Substitutions in a minibinder against a THAP4-like beta-barrel protein

The starting design is a helical minibinder of 67 residues that lays the loop between its first two helices against the strands and loops of its target, a THAP4-like heme-binding beta-barrel domain-containing protein from Bacteroidota. All structures and binding effects described here come from computation, not from measurement.

Target sequence: MRNFEFKTLAELLEGNWQGEGTGFFPTIQTFEYTELLKFECDSERAIMHYEQKTWIKPTLANTARNAHWESGFISFEQEENPWMMNVHSNGRVESLALKNITCDHEVFELTFLSNYIKNDERMLSSDRKWMINTMTKTLTYEMSMSTLKVRDKQLHLTANLKKGS

Starting design: GFSARTIYAMLNDEPWFDFRFLDSLSERELEEVLDVLIEEAGDNMTPYQKRLRRALRRRIRRKRRRR

Modelled complex:
């Protein structure tokens, strides 16, 4: 993996993305949300910062609003061991390894698997898969997790985002 | 709408939810969710449940001061 490939991914991600997603899991009621996702990239160091904020869409009798707030770094500085490390507003910390990155027909696919999760005993593991289309400037993601109550890791979140101005 | 028990389950069992979600709840809803948390946790409140209890109590106090 060369600096040129990172520069292409970084230039695509840099900036603001927005869209919508859905959350579902056996222990919760299905919900829909809106999202703002921001990347700030440093091509010379092969590192990027991201910030994710989401809001639950209101239901007929519910006006729930703020949902998720996290930020972190994604680093390709060590080409053999790319990683994501993040913090969540509720105190959870996640360290994830990049297990796979491909680029086929100008679509990047990144898969992150958690190495460890701290400060939230409910969550045992998480995976994230990002698919970023360079032609349409769209990002879709899937997040899977396992918890103390649902130990079978399974899909929890899906979202579709588009790059803004 | 969501019952207090449903709201509690989402807050207790969904790692993705931030405590700012509580800002959308009324004083009554917050009090009812707190009651469910105390009932469900009993003597075995987890570290997360202690944080949730603190977050609920702070918001209840804030709303009472504004009345």
């Amino acid at each position: 993996m060369r600096n040129f490939e990172f520069k292409t991914l970084a230039e695509l991600l840099e900036g603001n993305w927005q869209g919508e997603g859905t959350g579902f899991f056996p222990t919760i009621q299905t919900f829909e949300y809106t999202e703002l996702l921001k990347f700030e990239c440093d091509s010379e160091r092969a590192i990027m910062h991201y910030e994710q904020k989401t809001w639950i869409k209101p239901t007929l009798a519910n006006t729930a609003r703020n949902a998720h707030w996290e930020s972190g770094f994604i680093s390709f500085e060590q080409e053999e061991n790319p990683w994501m490390m993040n913090v969540h507003s509720n105190g959870r910390v996640e360290s994830l390894a990049l297990k796979n990155i491909t680029c086929d027909h100008e679509v990047f696919e990144l898969t992150f698997l958690s190495n460890y999760i701290k400060n939230d005993e409910r969550m045992l593991s998480s995976d994230r898969k990002w698919m970023i289309n360079t032609m349409t400037k769209t990002l879709t993601y899937e997040m899977s997790m396992s918890t103390l109550k649902v130990r079978d890791k399974q899909l929890h979140l899906t979202a579709n985002l588009k790059k803004g101005s | 709408g969501f019952s207090a028990r449903t709201i509690y389950a989402m807050l207790n069992d969904e790692p993705w939810f931030d405590f700012r979600f509580l800002d959308s709840l009324s004083e009554r809803e917050l009090e009812e969710v707190l009651d469910v948390l105390i009932e469900e946790a009993g003597d075995n409140m987890t570290p997360y449940q202690k944080r949730l209890r603190r977050a609920l109590r702070r918001r209840i106090r804030r709303k009472r001061r504004r009345r």

In the binder's loop, E14 hydrogen-bonds to target H156, P15 rests on target M123 and M145, and W16 sits among target F31, Y33, T54, H68 and L157. Helix 2 runs past target R65 and N66, while helices 1 and 4 meet the target loop carrying E121 and R122. Each step alters the reference, meaning the best design so far, and is compared with it. Residues belong to the binder unless assigned to the target.

Step 1, R51S, leaves predicted binding essentially unchanged. The arginine in helix 4 hydrogen-bonds to the backbone of target N119, whereas serine finds no lasting partner. That bond therefore seems to contribute little. The starting design remains the reference.

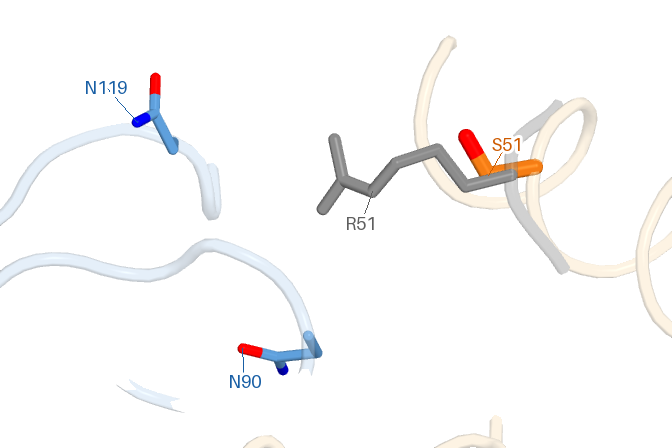
R51S near target N90 and N119, with the old side chain in gray, the new one in orange and target residues in blue. The close-ups each come from a single predicted structure, whose polar contacts are dashed; the discussion ignores those that don't recur across predictions.

Step 2, L11M/E14R, brings a large predicted loss and is discarded. In the reference, both positions bond to target R122 through backbone hydrogen bonds, and E14 also lies against target I28 and bonds to target H156. The variant cannot be placed reliably. A long, positive side chain may be a poor replacement for a carboxylate beside histidine, but the two substitutions are not separated.

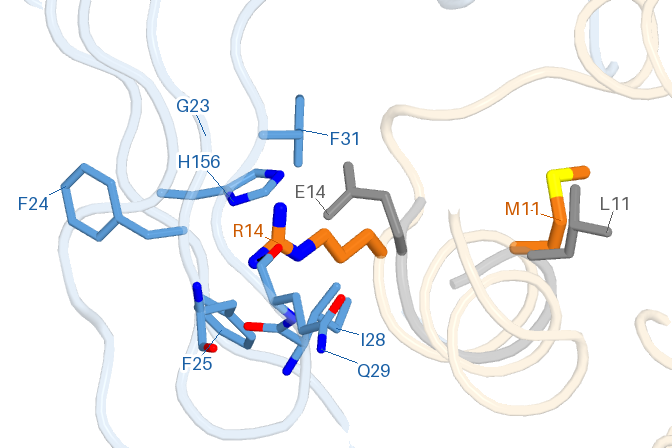
L11M/E14R with target residues including I28, F31 and H156.

In step 3, N12M/F17V ranks about level with the reference and is not kept. Position 12 in helix 1 retains its backbone bond to target R122, which needs no particular side chain. In the loop, valine gives up the phenylalanine's packing against target F31 and I56 and only grazes target A67. New bonds from D18 and S24 to the target backbone may compensate.

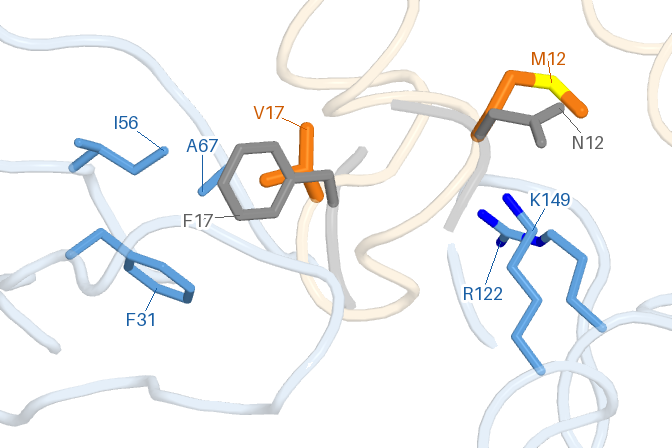
N12M/F17V with target F31, I56, A67, R122 and K149.

Step 4, D13S/E14R, is predicted to impair binding severely and is dropped. It removes the aspartate at the end of helix 1 that forms a salt bridge with target K149, and again reverses the charge facing target H156. No dependable binding arrangement emerges. E14R is the common suspect in steps 2 and 4, although neither tests it alone.

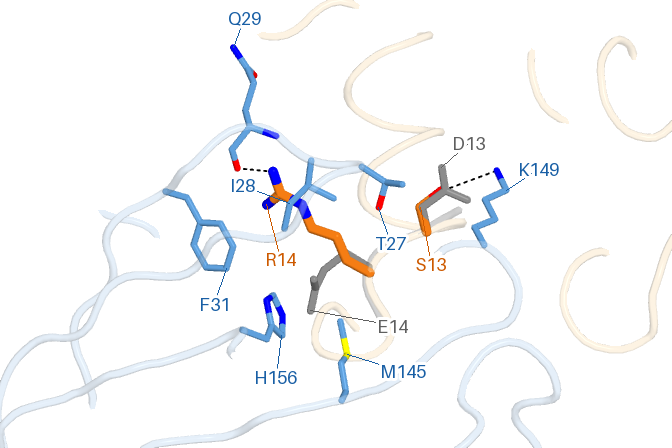
D13S/E14R with target residues including T27, K149 and H156.

Step 5, F17L/S24D, yields a predicted gain and becomes the reference. Leucine settles against target A67, leaving the phenylalanine's partners, target F31 and I56. In helix 2, the serine simply rests against target A64 and R65, while aspartate hydrogen-bonds to both the backbone and side chain of target N66. A carboxylate is a good acceptor for these amide groups, but either substitution could account for the gain.

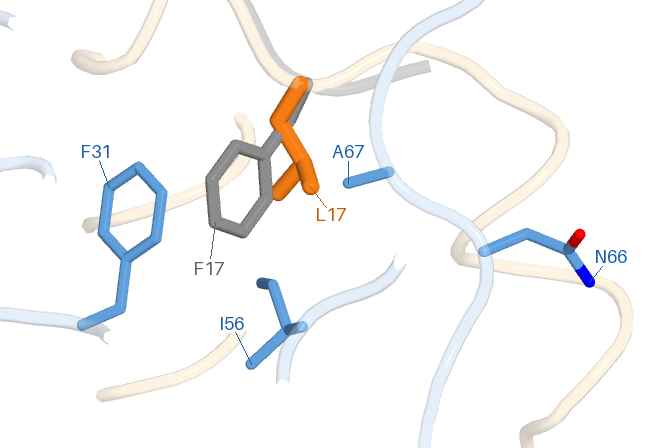
F17L with target F31, I56, N66 and A67.

With R51Q in step 6, predicted binding holds steady. Arginine, which in this reference bonds to the backbone of target N90 and N119, gives way to a glutamine that merely brushes target N90. As with serine, losing these bonds appears to cost little. R51 stays.

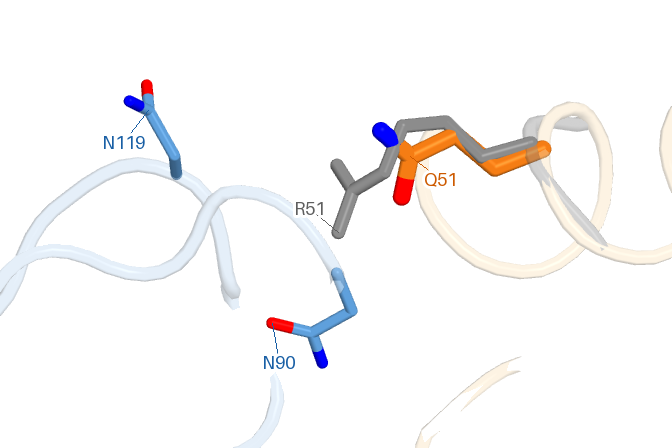
R51Q beside target N90 and N119.

Step 7, F2Y, ranks neither higher nor lower, and the reference stands. The ring near the binder's N-terminus moves from target N62 to target Q29. The added hydroxyl makes no evident bond to the target, and the two placements seem comparably useful.

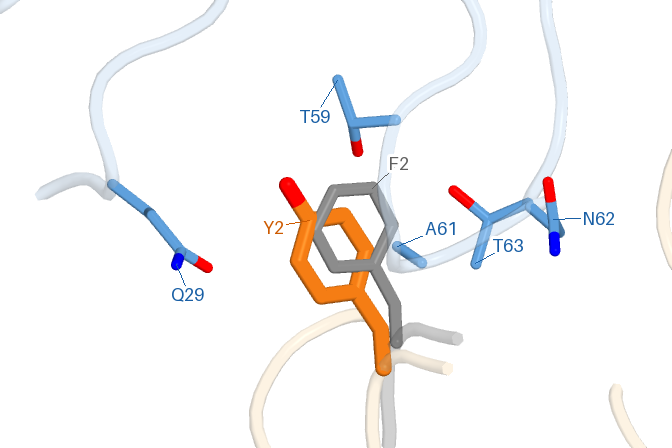
F2Y with target Q29, T59, A61, N62 and T63.

Step 8, L25M, has no appreciable predicted effect and is not adopted. Both side chains, in the loop after helix 2, only skim target R65, so the exchange of one hydrophobic residue for another changes little at the interface.

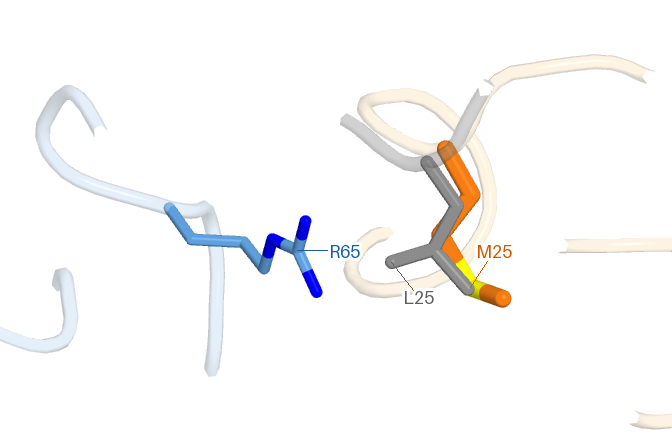
L25M beside target R65.

In step 9, P15R/W16S is predicted to destabilize the complex greatly and is rejected. In the reference, proline lies on target M123 and M145, and tryptophan contacts target residues including H68, M143 and L157. The variant's position on the target is uncertain. Replacing a rigid proline and a large ring with polar residues plausibly costs both loop shape and nonpolar packing, though the share of each is unknown.

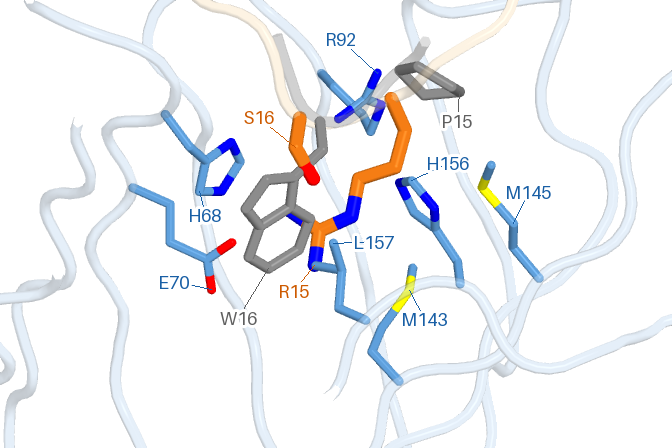
P15R/W16S with target residues including H68, R92, M145 and L157.

Step 10, R20Y, is predicted to improve binding and is carried forward. The arginine in helix 2 bonds to target N66 and lies against target N66 and W69. Tyrosine keeps those interactions, extends the packing to target A67 and H68, and adds backbone hydrogen bonds with target N66 and S89. Nearby, D18 gains a bond to target H68. The flat ring probably seats this part of the helix on the strands better than a flexible, charged chain does.

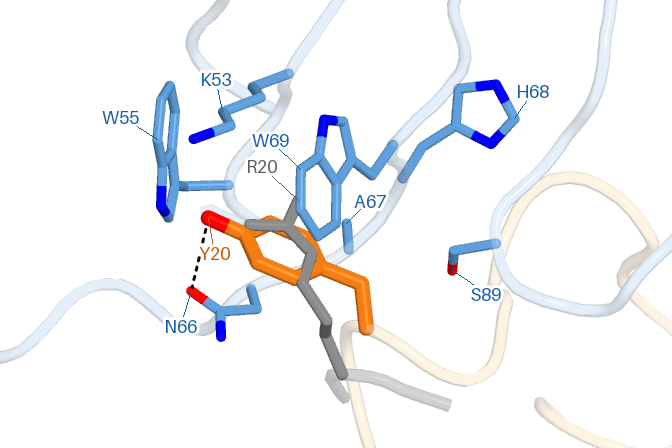
R20Y with target residues including N66, A67, H68, W69 and S89.

Step 11, W16H/L25M, ranks higher, and both substitutions enter the reference. Histidine preserves the tryptophan's packing against target F31, T54, H68 and L157 and its backbone bond to target H68, while adding a hydrogen bond to target T54. M25 still hardly reaches target R65. Since L25M alone is neutral on an earlier reference, histidine is the likelier source of the gain, perhaps because it combines a ring with a suitably placed polar nitrogen.

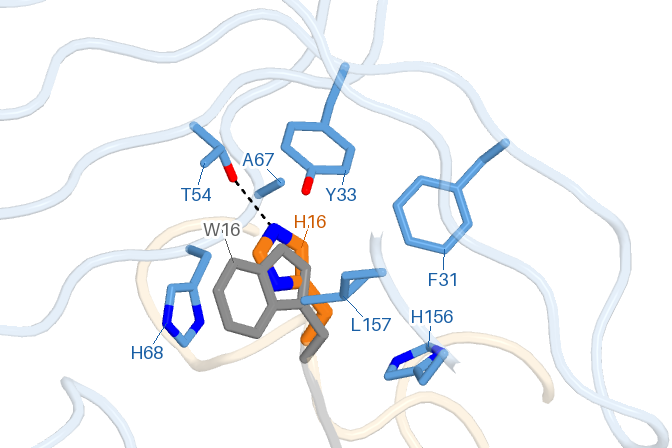
W16H with target residues including F31, T54, H68 and L157.

Step 12, Y20R, is predicted to bind worse, so tyrosine stays. Arginine still lies on target N66 and W69, but loses the packing on target A67 and H68, the backbone bonds to target N66 and S89, and a bond that tyrosine now makes to target W55. The N-terminus also leaves target A61 and N62. The reversal supports the reading of step 10.

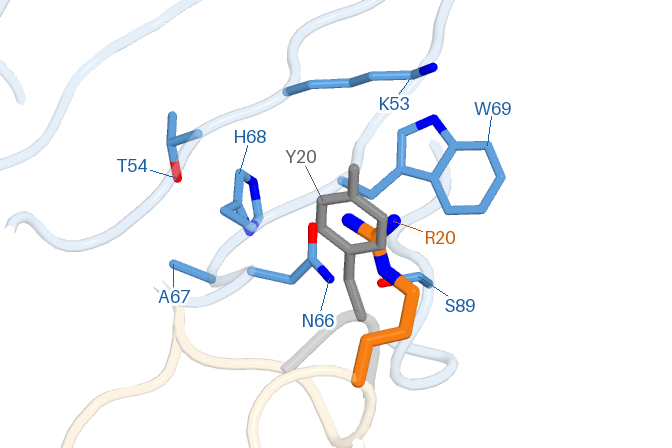
Y20R with target residues including N66, A67, H68 and W69.

A large predicted loss follows F2M/F21D in step 13, and neither substitution is kept. F21 in helix 2 packs against target I56, R65 and N66, whereas aspartate scarcely meets the latter two. Methionine gives up the hold of F2 on target N62, and H16 loses its contacts with target F31 and T54. A short, charged side chain likely suits the surface by target I56 poorly, although F2M may contribute too.

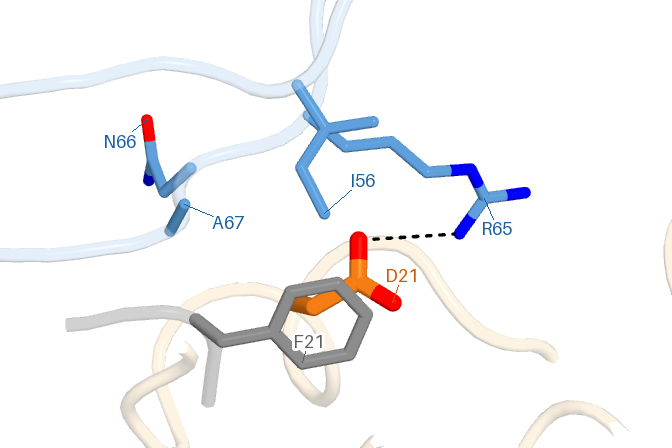
F21D with target I56, R65, N66 and A67.

Step 14, E14D/D23E, is predicted to bind about equally well, leaving the reference as it is. Aspartate retains the glutamate's packing on target I28 and F31 and its bond to target H156, while position 23 in helix 2 stays at the margin of target N66. Set beside the E14R variants, this suggests that an acidic group matters more at position 14 than its exact reach.

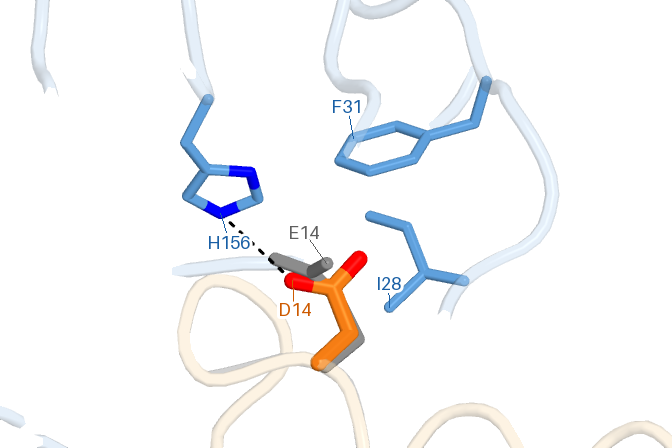
E14D with target I28, F31 and H156.

In step 15, Y20N ranks lower and is set aside. Asparagine hydrogen-bonds to target N66 and S89, but lacks the ring's contacts with target A67, H68 and W69 and the bond to target W55. The N-terminal contacts with target A61 and N62 also disappear. Polar bonds alone apparently cannot replace the broad coverage that tyrosine provides.

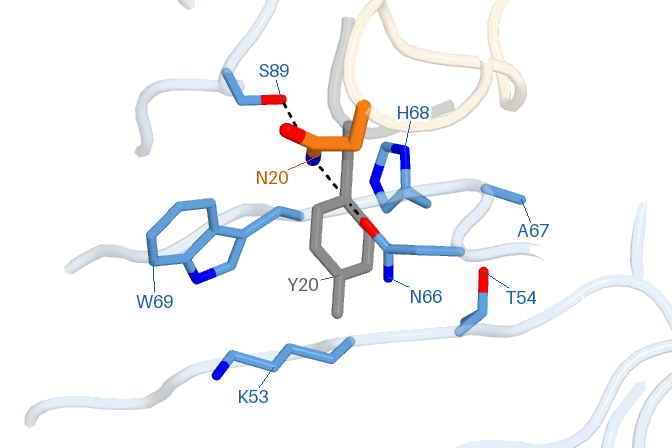
Y20N with target residues including N66, H68, W69 and S89.

Step 16, L11V/F21D, is predicted to bind far worse and is not retained. In the reference, L11 makes a backbone bond to target R122 and F21 covers target I56, R65 and N66. The variant has no trustworthy placement from which to read new contacts. The recurrence of F21D in a large loss points toward the missing ring, but valine is also less favorable in a helix than leucine.

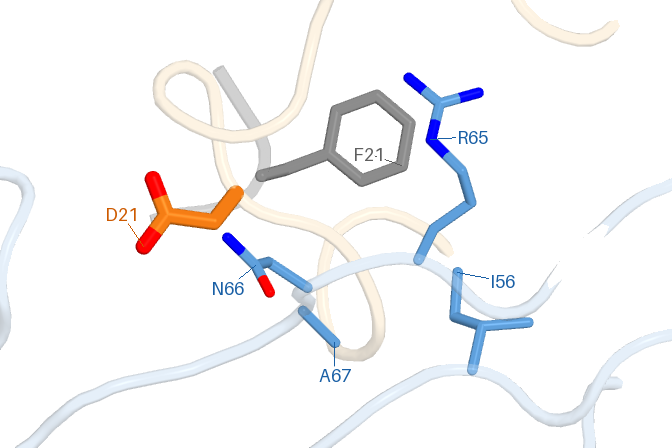
F21D, with the variant laid onto the earlier design's pose, beside target I56, R65, N66 and A67.

The best design overall is the reference from step 11, carrying W16H/F17L/R20Y/S24D/L25M. It ranks far higher than the starting design, and its interface is predicted with confidence.

Final design: GFSARTIYAMLNDEPHLDFYFLDDMSERELEEVLDVLIEEAGDNMTPYQKRLRRALRRRIRRKRRRR

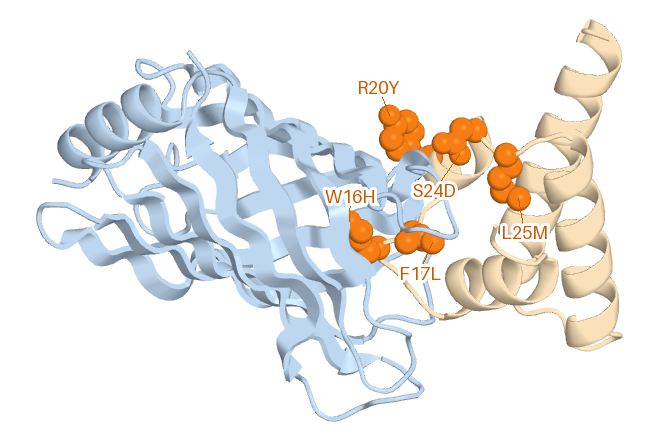
The whole final complex, with the target in pale blue, the binder in pale orange and side chains that differ from the start as orange spheres.

For this target, the predictions favor an interface carried by the binder's loop at positions 14 to 18 and the adjoining helix 2. In the loop, they favor an acidic residue at 14 beside target H156, proline at 15 on target M123 and M145, and a ring at 16, with histidine apparently preferable for its bond to target T54. D18, never varied, bonds to target A67, H68, W69 and S89. In helix 2, tyrosine at 20 has the clearest support, outranking both arginine and asparagine. Phenylalanine is favored at 21, as is aspartate at 24, beside target R65 and N66, when paired with leucine at 17.

Positions 12, 23, 25 and 51 appear tolerant of the substitutions tried, and position 2 accepts either phenylalanine or tyrosine. The predictions argue against giving up the ring at 20 and, on the evidence of paired substitutions only, against arginine at 14, aspartate at 21 and replacing the rings at 15 and 16 with arginine and serine.